# Design review: a nanobody against a flavodoxin-like protein

The starting design is a 120-residue nanobody (VHH) modelled against a flavodoxin-like domain-containing protein from Pseudomonadota. It sits across a target helix, the loop that follows it and a neighbouring strand. All structures and outcomes here are computed, with each effect judged by a model's score and nothing measured in a laboratory.

Target sequence: MKVLVAYATVTGNTEIIARAIASAIPGADLKKLPADLNPQDYDFIFAGFWCDKGTPDEVWQAFQKDAKARPIAYFGTMGGDPNSERGQAWVNKVAGLFPCENFKGLRVWQGKIDPKILAAMAKMPGAKPMTPERQARLDEAAKHPTAEDQAQAGAWALELLKNFRNDK

Starting binder: DVQLVESGGGLVQAGGSLRLSCAASGFTISSYNMYWGRQAPGKGREWVSGIRSKDGYTAYASSVKGRFTISRDNAKNTLYLQMNNLKPEDTALYYCARLQTLNSLAYLYWGQGTQVTVSS

Numbering is sequential along each chain, with no antibody scheme. In CDR3, binder Ser104 and Ala106 pair backbone to backbone with target Val108 and Leu106, while binder Leu99 and Leu108 rest against target Phe103. In CDR2, binder Arg52 and Lys54 meet target Leu97, and binder Tyr57 hydrogen-bonds to target Glu101. Binder Asn33, Tyr35 and Trp47 gather around target Cys100.

## 1. Arg52Asp, Tyr57His, Leu105Ile, Ala106Arg

The variant combining binder swaps Arg52Asp, Tyr57His, Leu105Ile and Ala106Arg ranks worse than the start, which remains the running best. No reliable binding pose emerges, so only the old contacts offer clues. Aspartate cannot donate the hydrogen bond that binder Arg52 gives the target Leu97 backbone, and arginine may crowd the spot where binder Ala106 meets target Leu106. No single swap can be blamed.

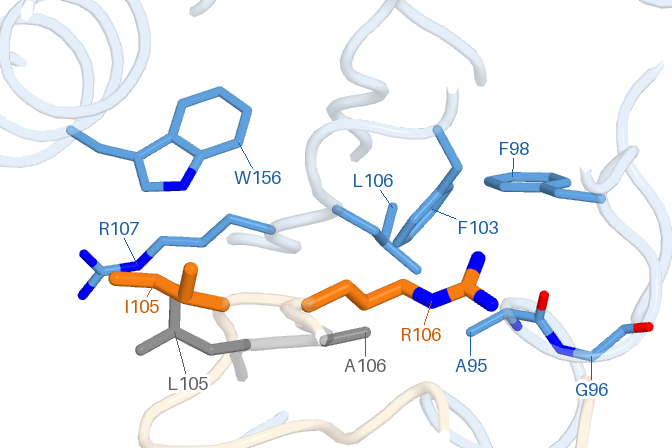
Ala106Arg and Leu105Ile are laid onto the earlier pose near target Phe103, Leu106 and Arg107, with old side chains gray, new ones orange and target residues blue. Only one of the repeated predictions is pictured each time, with dashes for its possible hydrogen bonds; the text counts only contacts that most of the models share.

## 2. Leu99Tyr

Leu99Tyr, in CDR3, is predicted to diminish binding and is dropped. The leucine lies against target Ala95 and Phe103, a nonpolar patch, whereas the tyrosine variant cannot be placed with confidence. A larger, rigid ring with a polar tip probably fits this patch poorly.

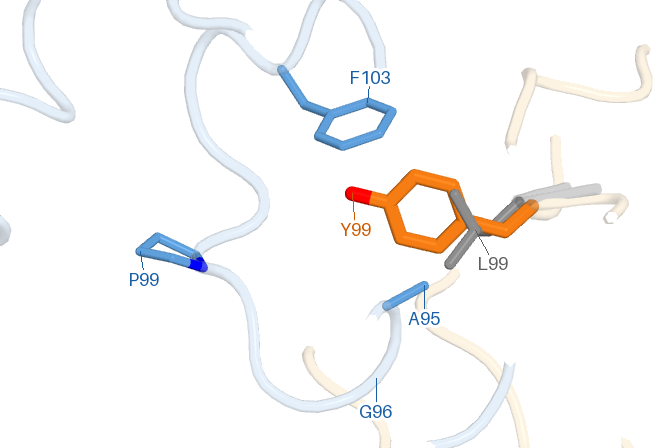
Leu99Tyr is shown beside target Ala95, Gly96, Pro99 and Phe103.

## 3. Ser53Asn, Leu99Ile, Thr101Leu, Asn103Ser

Together, Ser53Asn, Leu99Ile, Thr101Leu and Asn103Ser are inferior by the score, so the start stands. There, binder Ser53 grazes target Gly96, while binder Thr101 and Asn103 touch target Asn92 and Asn83. The variant removes a hydroxyl beside a polar partner and reshapes the side chain facing target Phe103. Either could hurt, but its pose is too uncertain to tell.

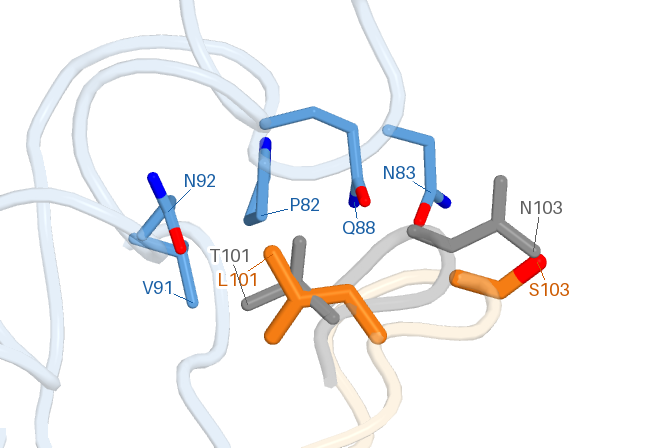
Thr101Leu and Asn103Ser appear with target Asn83, Gln88 and Asn92.

## 4. Ile51Leu, Arg52Lys, Ser53Arg, Leu99Phe

With Ile51Leu, Arg52Lys, Ser53Arg and Leu99Phe, the design ranks worse, and none is kept. The variant has no dependable pose. Lysine preserves the charge of binder Arg52 but may not reproduce its bond to the target Leu97 backbone. Binder positions 53 and 99 also gain bulk beside the target helix, so crowding is another possible cause.

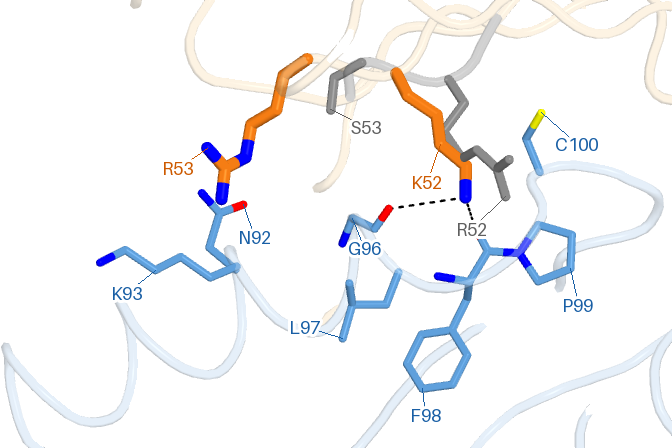
Arg52Lys and Ser53Arg are drawn near target Gly96, Leu97 and Cys100.

## 5. Ala59Val

The CDR2 swap Ala59Val is inferior to the running best by the score and is set aside. The binder alanine's methyl group sits against target Glu101, and with valine the complex is no longer confidently modelled. This suggests little room for a branched side chain.

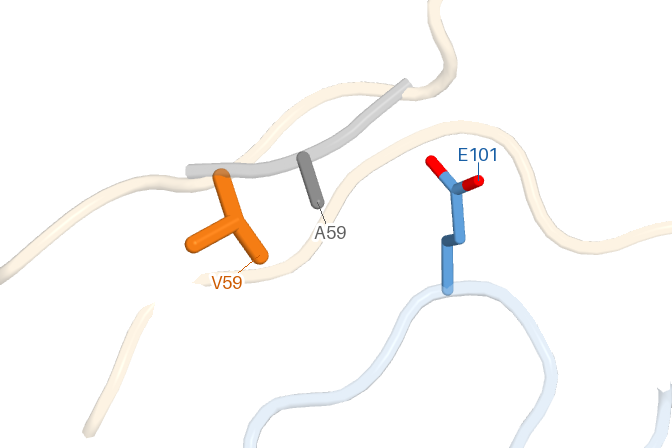
Ala59Val is shown next to target Glu101.

## 6. Ser104Tyr

Ser104Tyr ranks worse, so the serine stays. This CDR3 residue nestles against target Pro82, hydrogen-bonds to target Arg107 and uses its backbone to bond with target Asn83 and Val108. The variant's placement is unresolved, but a bulky ring plausibly prevents the close approach those backbone bonds need.

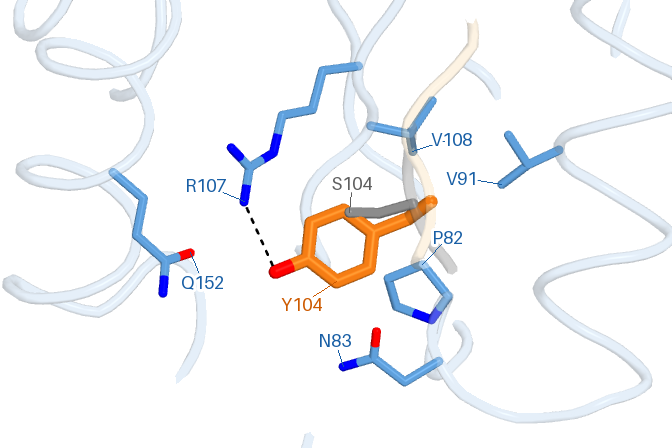
Ser104Tyr appears among target Pro82, Asn83, Arg107 and Val108.

## 7. Ala59His

Ala59His is predicted to diminish binding, leaving the running best unchanged. Histidine could in principle hydrogen-bond to target Glu101, which the alanine touches, yet no trustworthy pose results. Since both a nonpolar and a polar replacement lose here, size is the likelier problem.

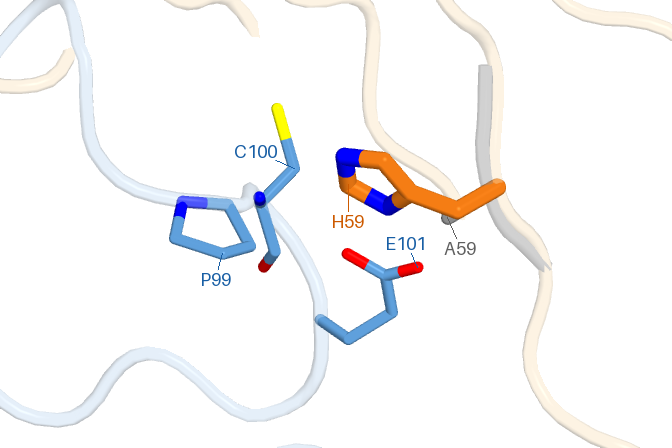
Ala59His is overlaid on the earlier pose beside target Pro99, Cys100 and Glu101.

## 8. Ile29Val, Leu105Ile

The pair Ile29Val and Leu105Ile ranks better and becomes the running best. Binder position 29, in CDR1, has no lasting target contact before or after, and binder Ile105 leans on target Arg107 as the leucine did.

The contact changes lie elsewhere. Binder Trp47 now reaches target Asn102 and binder Thr101 hydrogen-bonds to target Asn92, while binder Ser104 loses its bond to target Arg107. The interface may have settled differently, though neither swap can take sole credit. Leu105Ile was also in the first variant, so a losing combination does not rule out each of its members.

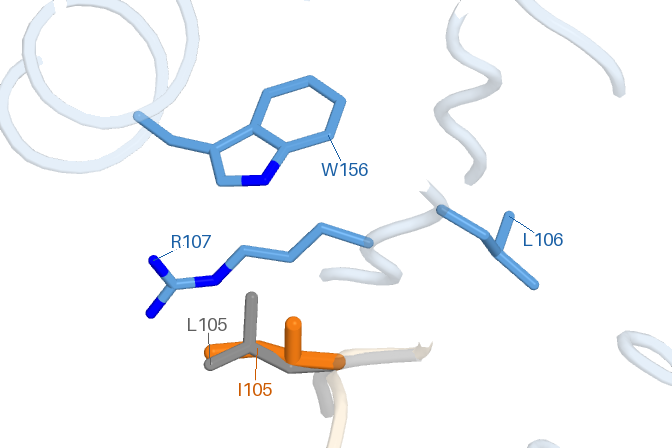
Leu105Ile is drawn with target Leu106, Arg107 and Trp156.

## 9. Tyr35Phe, Gly50Ser, Ile51Val, Arg52Tyr

Combining Tyr35Phe, Gly50Ser, Ile51Val and Arg52Tyr gives a variant far inferior by the score, and it is discarded. In the running best, binder Tyr35 presses on target Cys100, which binder Gly50 and Ile51 only brush. Altering all of these while removing the arginine that bonds to target Leu97 may undo the fit around the target loop. Without a credible pose, the causes cannot be separated.

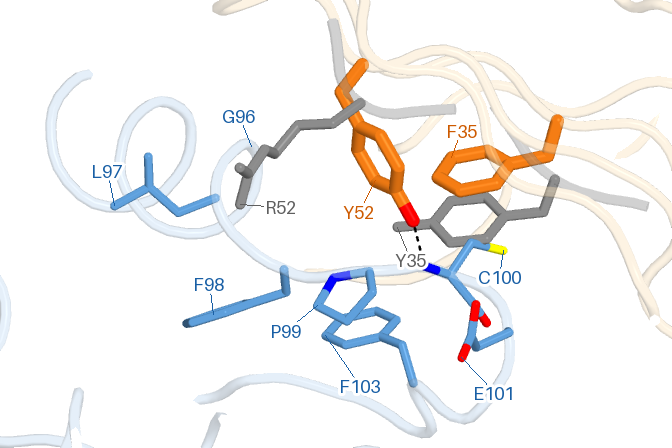
Arg52Tyr and Tyr35Phe are shown near target Leu97, Cys100 and Glu101.

## 10. Leu99Ile

On its own, Leu99Ile ranks worse and is not retained. Isoleucine still contacts target Ala95 and Phe103, but binder Asn33 loses the hydrogen bond it makes to the target Gly96 backbone in the running best. Branching closer to the main chain may shift the neighbouring CDR1. Taken with the tyrosine result, this suggests that shape matters here as well as hydrophobicity.

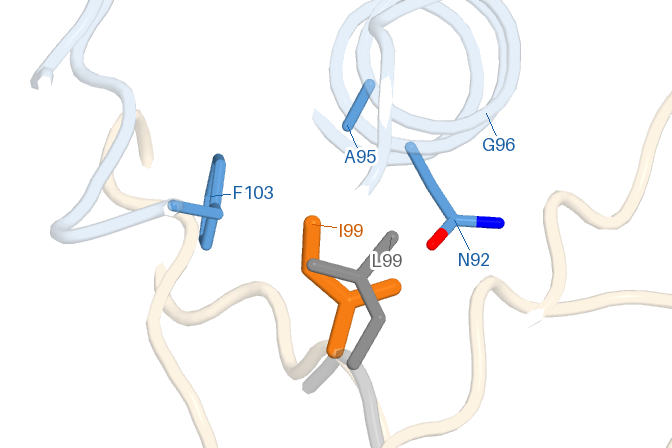
Leu99Ile appears beside target Ala95, Gly96 and Phe103.

## 11. Lys54Ile

Lys54Ile, in CDR2, is predicted to boost binding and is carried forward. The lysine lies against target Leu97, whereas the isoleucine only skims it, so closer packing does not explain the gain. Removing a charge beside a nonpolar residue is one possible benefit.

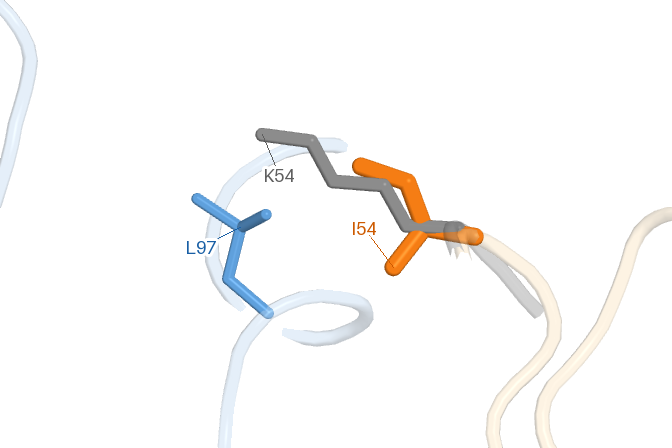
Lys54Ile is shown with target Leu97.

## 12. Gly56Asp

Gly56Asp is superior by the score and joins the running best. Neither residue makes a stable target contact, but nearby binder Ile54 now settles against target Leu97. The effect looks indirect: replacing a flexible glycine may hold CDR2 in a shape that presents the isoleucine better.

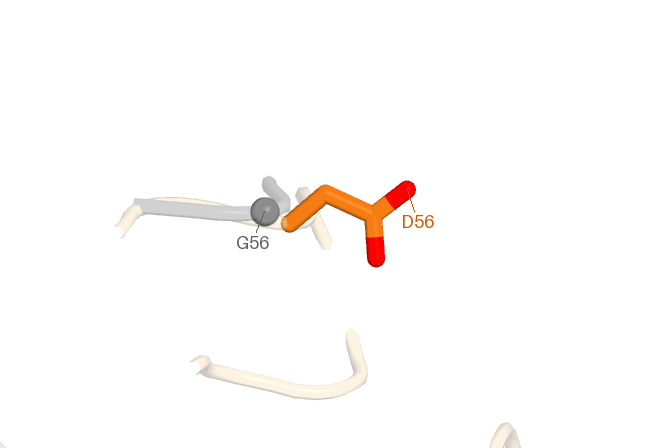
Gly56Asp is shown with no target residue near enough to draw.

## 13. Tyr35Leu, Thr101Asn, Asn103Gln, Ser104Thr

The variant carrying Tyr35Leu, Thr101Asn, Asn103Gln and Ser104Thr ranks far worse and is dropped. In the running best, binder Thr101, Asn103 and Ser104 hydrogen-bond to target Asn92, Gln88 and Asn83 respectively. Such bonds depend on reach and angle, so even conservative swaps could break them. The aromatic ring against target Cys100 disappears too, and the uncertain pose leaves open which change matters most.

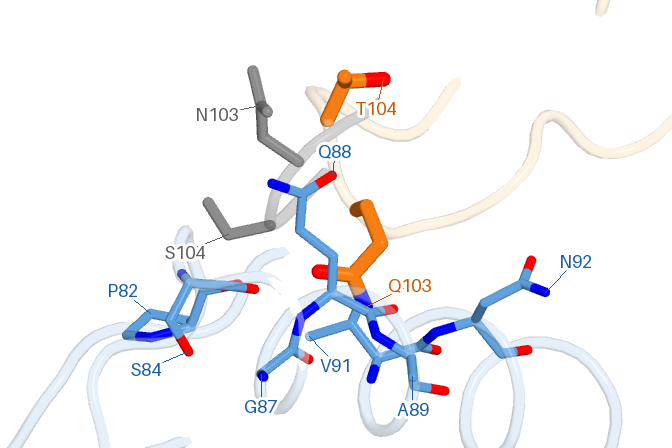
Ser104Thr and Asn103Gln are superimposed on the earlier pose near target Pro82, Gln88 and Asn92.

## 14. Arg52Asn, Ile54Asp, Leu99Asn, Ile105Asn

Arg52Asn, Ile54Asp, Leu99Asn and Ile105Asn together are predicted to diminish binding greatly, so the running best holds. The old side chains cover target Leu97, Ala95, Phe103 and Arg107. Their short, polar replacements yield no convincing pose, probably because nonpolar packing is stripped from CDR2 and CDR3 at once.

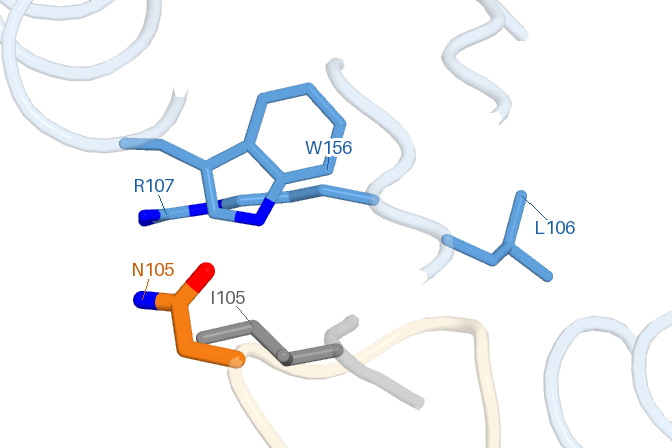
Ile105Asn is laid onto the earlier pose beside target Leu106, Arg107 and Trp156.

## 15. Thr58Ile, Leu102Asp, Asn103Gly, Ile105Arg

With Thr58Ile, Leu102Asp, Asn103Gly and Ile105Arg, the design ranks better, and all are carried forward. Binder positions 58 and 102 have no persistent target contact in either form. Binder Gly103 gives up the hydrogen bond to target Gln88 and only grazes that residue and target Pro82, Asn83 and Val91. Binder Ser104 loses its side-chain bond to target Asn83, and binder Arg105 keeps the packing against target Arg107 while bringing like charges close.

These contacts do not explain the gain. Glycine may ease the CDR3 turn, and arginines can stack despite their charge, but no variant isolates either idea.

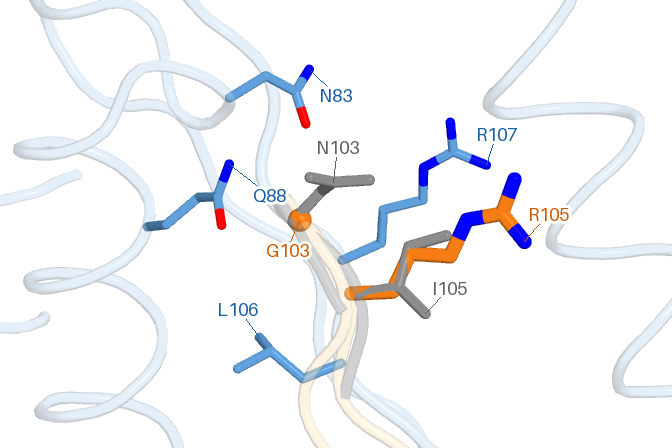
Ile105Arg and Asn103Gly appear with target Asn83, Gln88, Leu106 and Arg107.

## 16. Arg105Trp

Arg105Trp is inferior by the score, so the arginine remains. Tryptophan still lies against target Arg107 and removes the like-charge pairing, which suggests that repulsion is not the main constraint here. A broad, rigid ring may fit less well than a flexible chain.

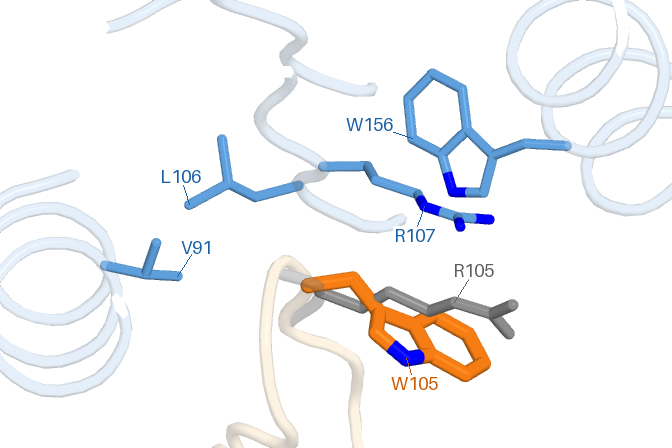
Arg105Trp is drawn near target Val91, Leu106, Arg107 and Trp156.

## The overall best design

Final binder: DVQLVESGGGLVQAGGSLRLSCAASGFTVSSYNMYWGRQAPGKGREWVSGIRSIDDYIAYASSVKGRFTISRDNAKNTLYLQMNNLKPEDTALYYCARLQTDGSRAYLYWGQGTQVTVSS

Variant 15 is the overall best and ranks far better than the start, with a confidently predicted interface. It carries Ile29Val, Lys54Ile, Gly56Asp, Thr58Ile, Leu102Asp, Asn103Gly and Leu105Arg, the last by way of isoleucine. Its framework also contributes: binder Gln39 and Arg45 hydrogen-bond to the backbone of target Asp167, and binder Trp47 to that of target Cys100.

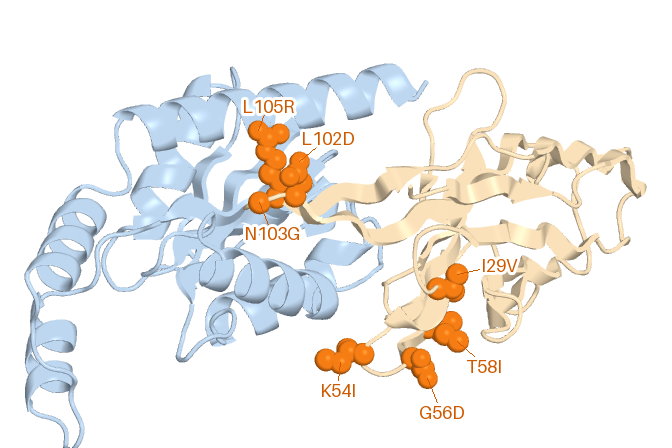
The whole final complex shows the target in pale blue, the binder in pale orange and side chains that differ from the start as orange spheres.

## What this target wants from a binder

The predictions favor a CDR3 that pairs with the backbone of target Leu106 and Val108 through small residues, binder Ala106 and Ser104. They favor leucine at binder position 99, against target Ala95 and Phe103, over both tyrosine and isoleucine. Binder Leu108 shares target Phe103, and binder Thr101 bonds to target Asn92. Binder position 105 accommodates an aliphatic chain or arginine against target Arg107.

In CDR2, they favor alanine at position 59 beside target Glu101, isoleucine at 54 beside target Leu97, and aspartate over glycine at 56. The best design also keeps binder Arg52 bonded to the target Leu97 backbone, and the aromatic binder Tyr35, Trp47 and Tyr57 around target Cys100 and Glu101, though none of these is tested alone.

The predictions disfavor added bulk at binder positions 59, 99 and 104, tryptophan at 105, and wholesale replacement of packing residues with short polar ones. They lean toward preserving the closely fitted core and varying the positions around it.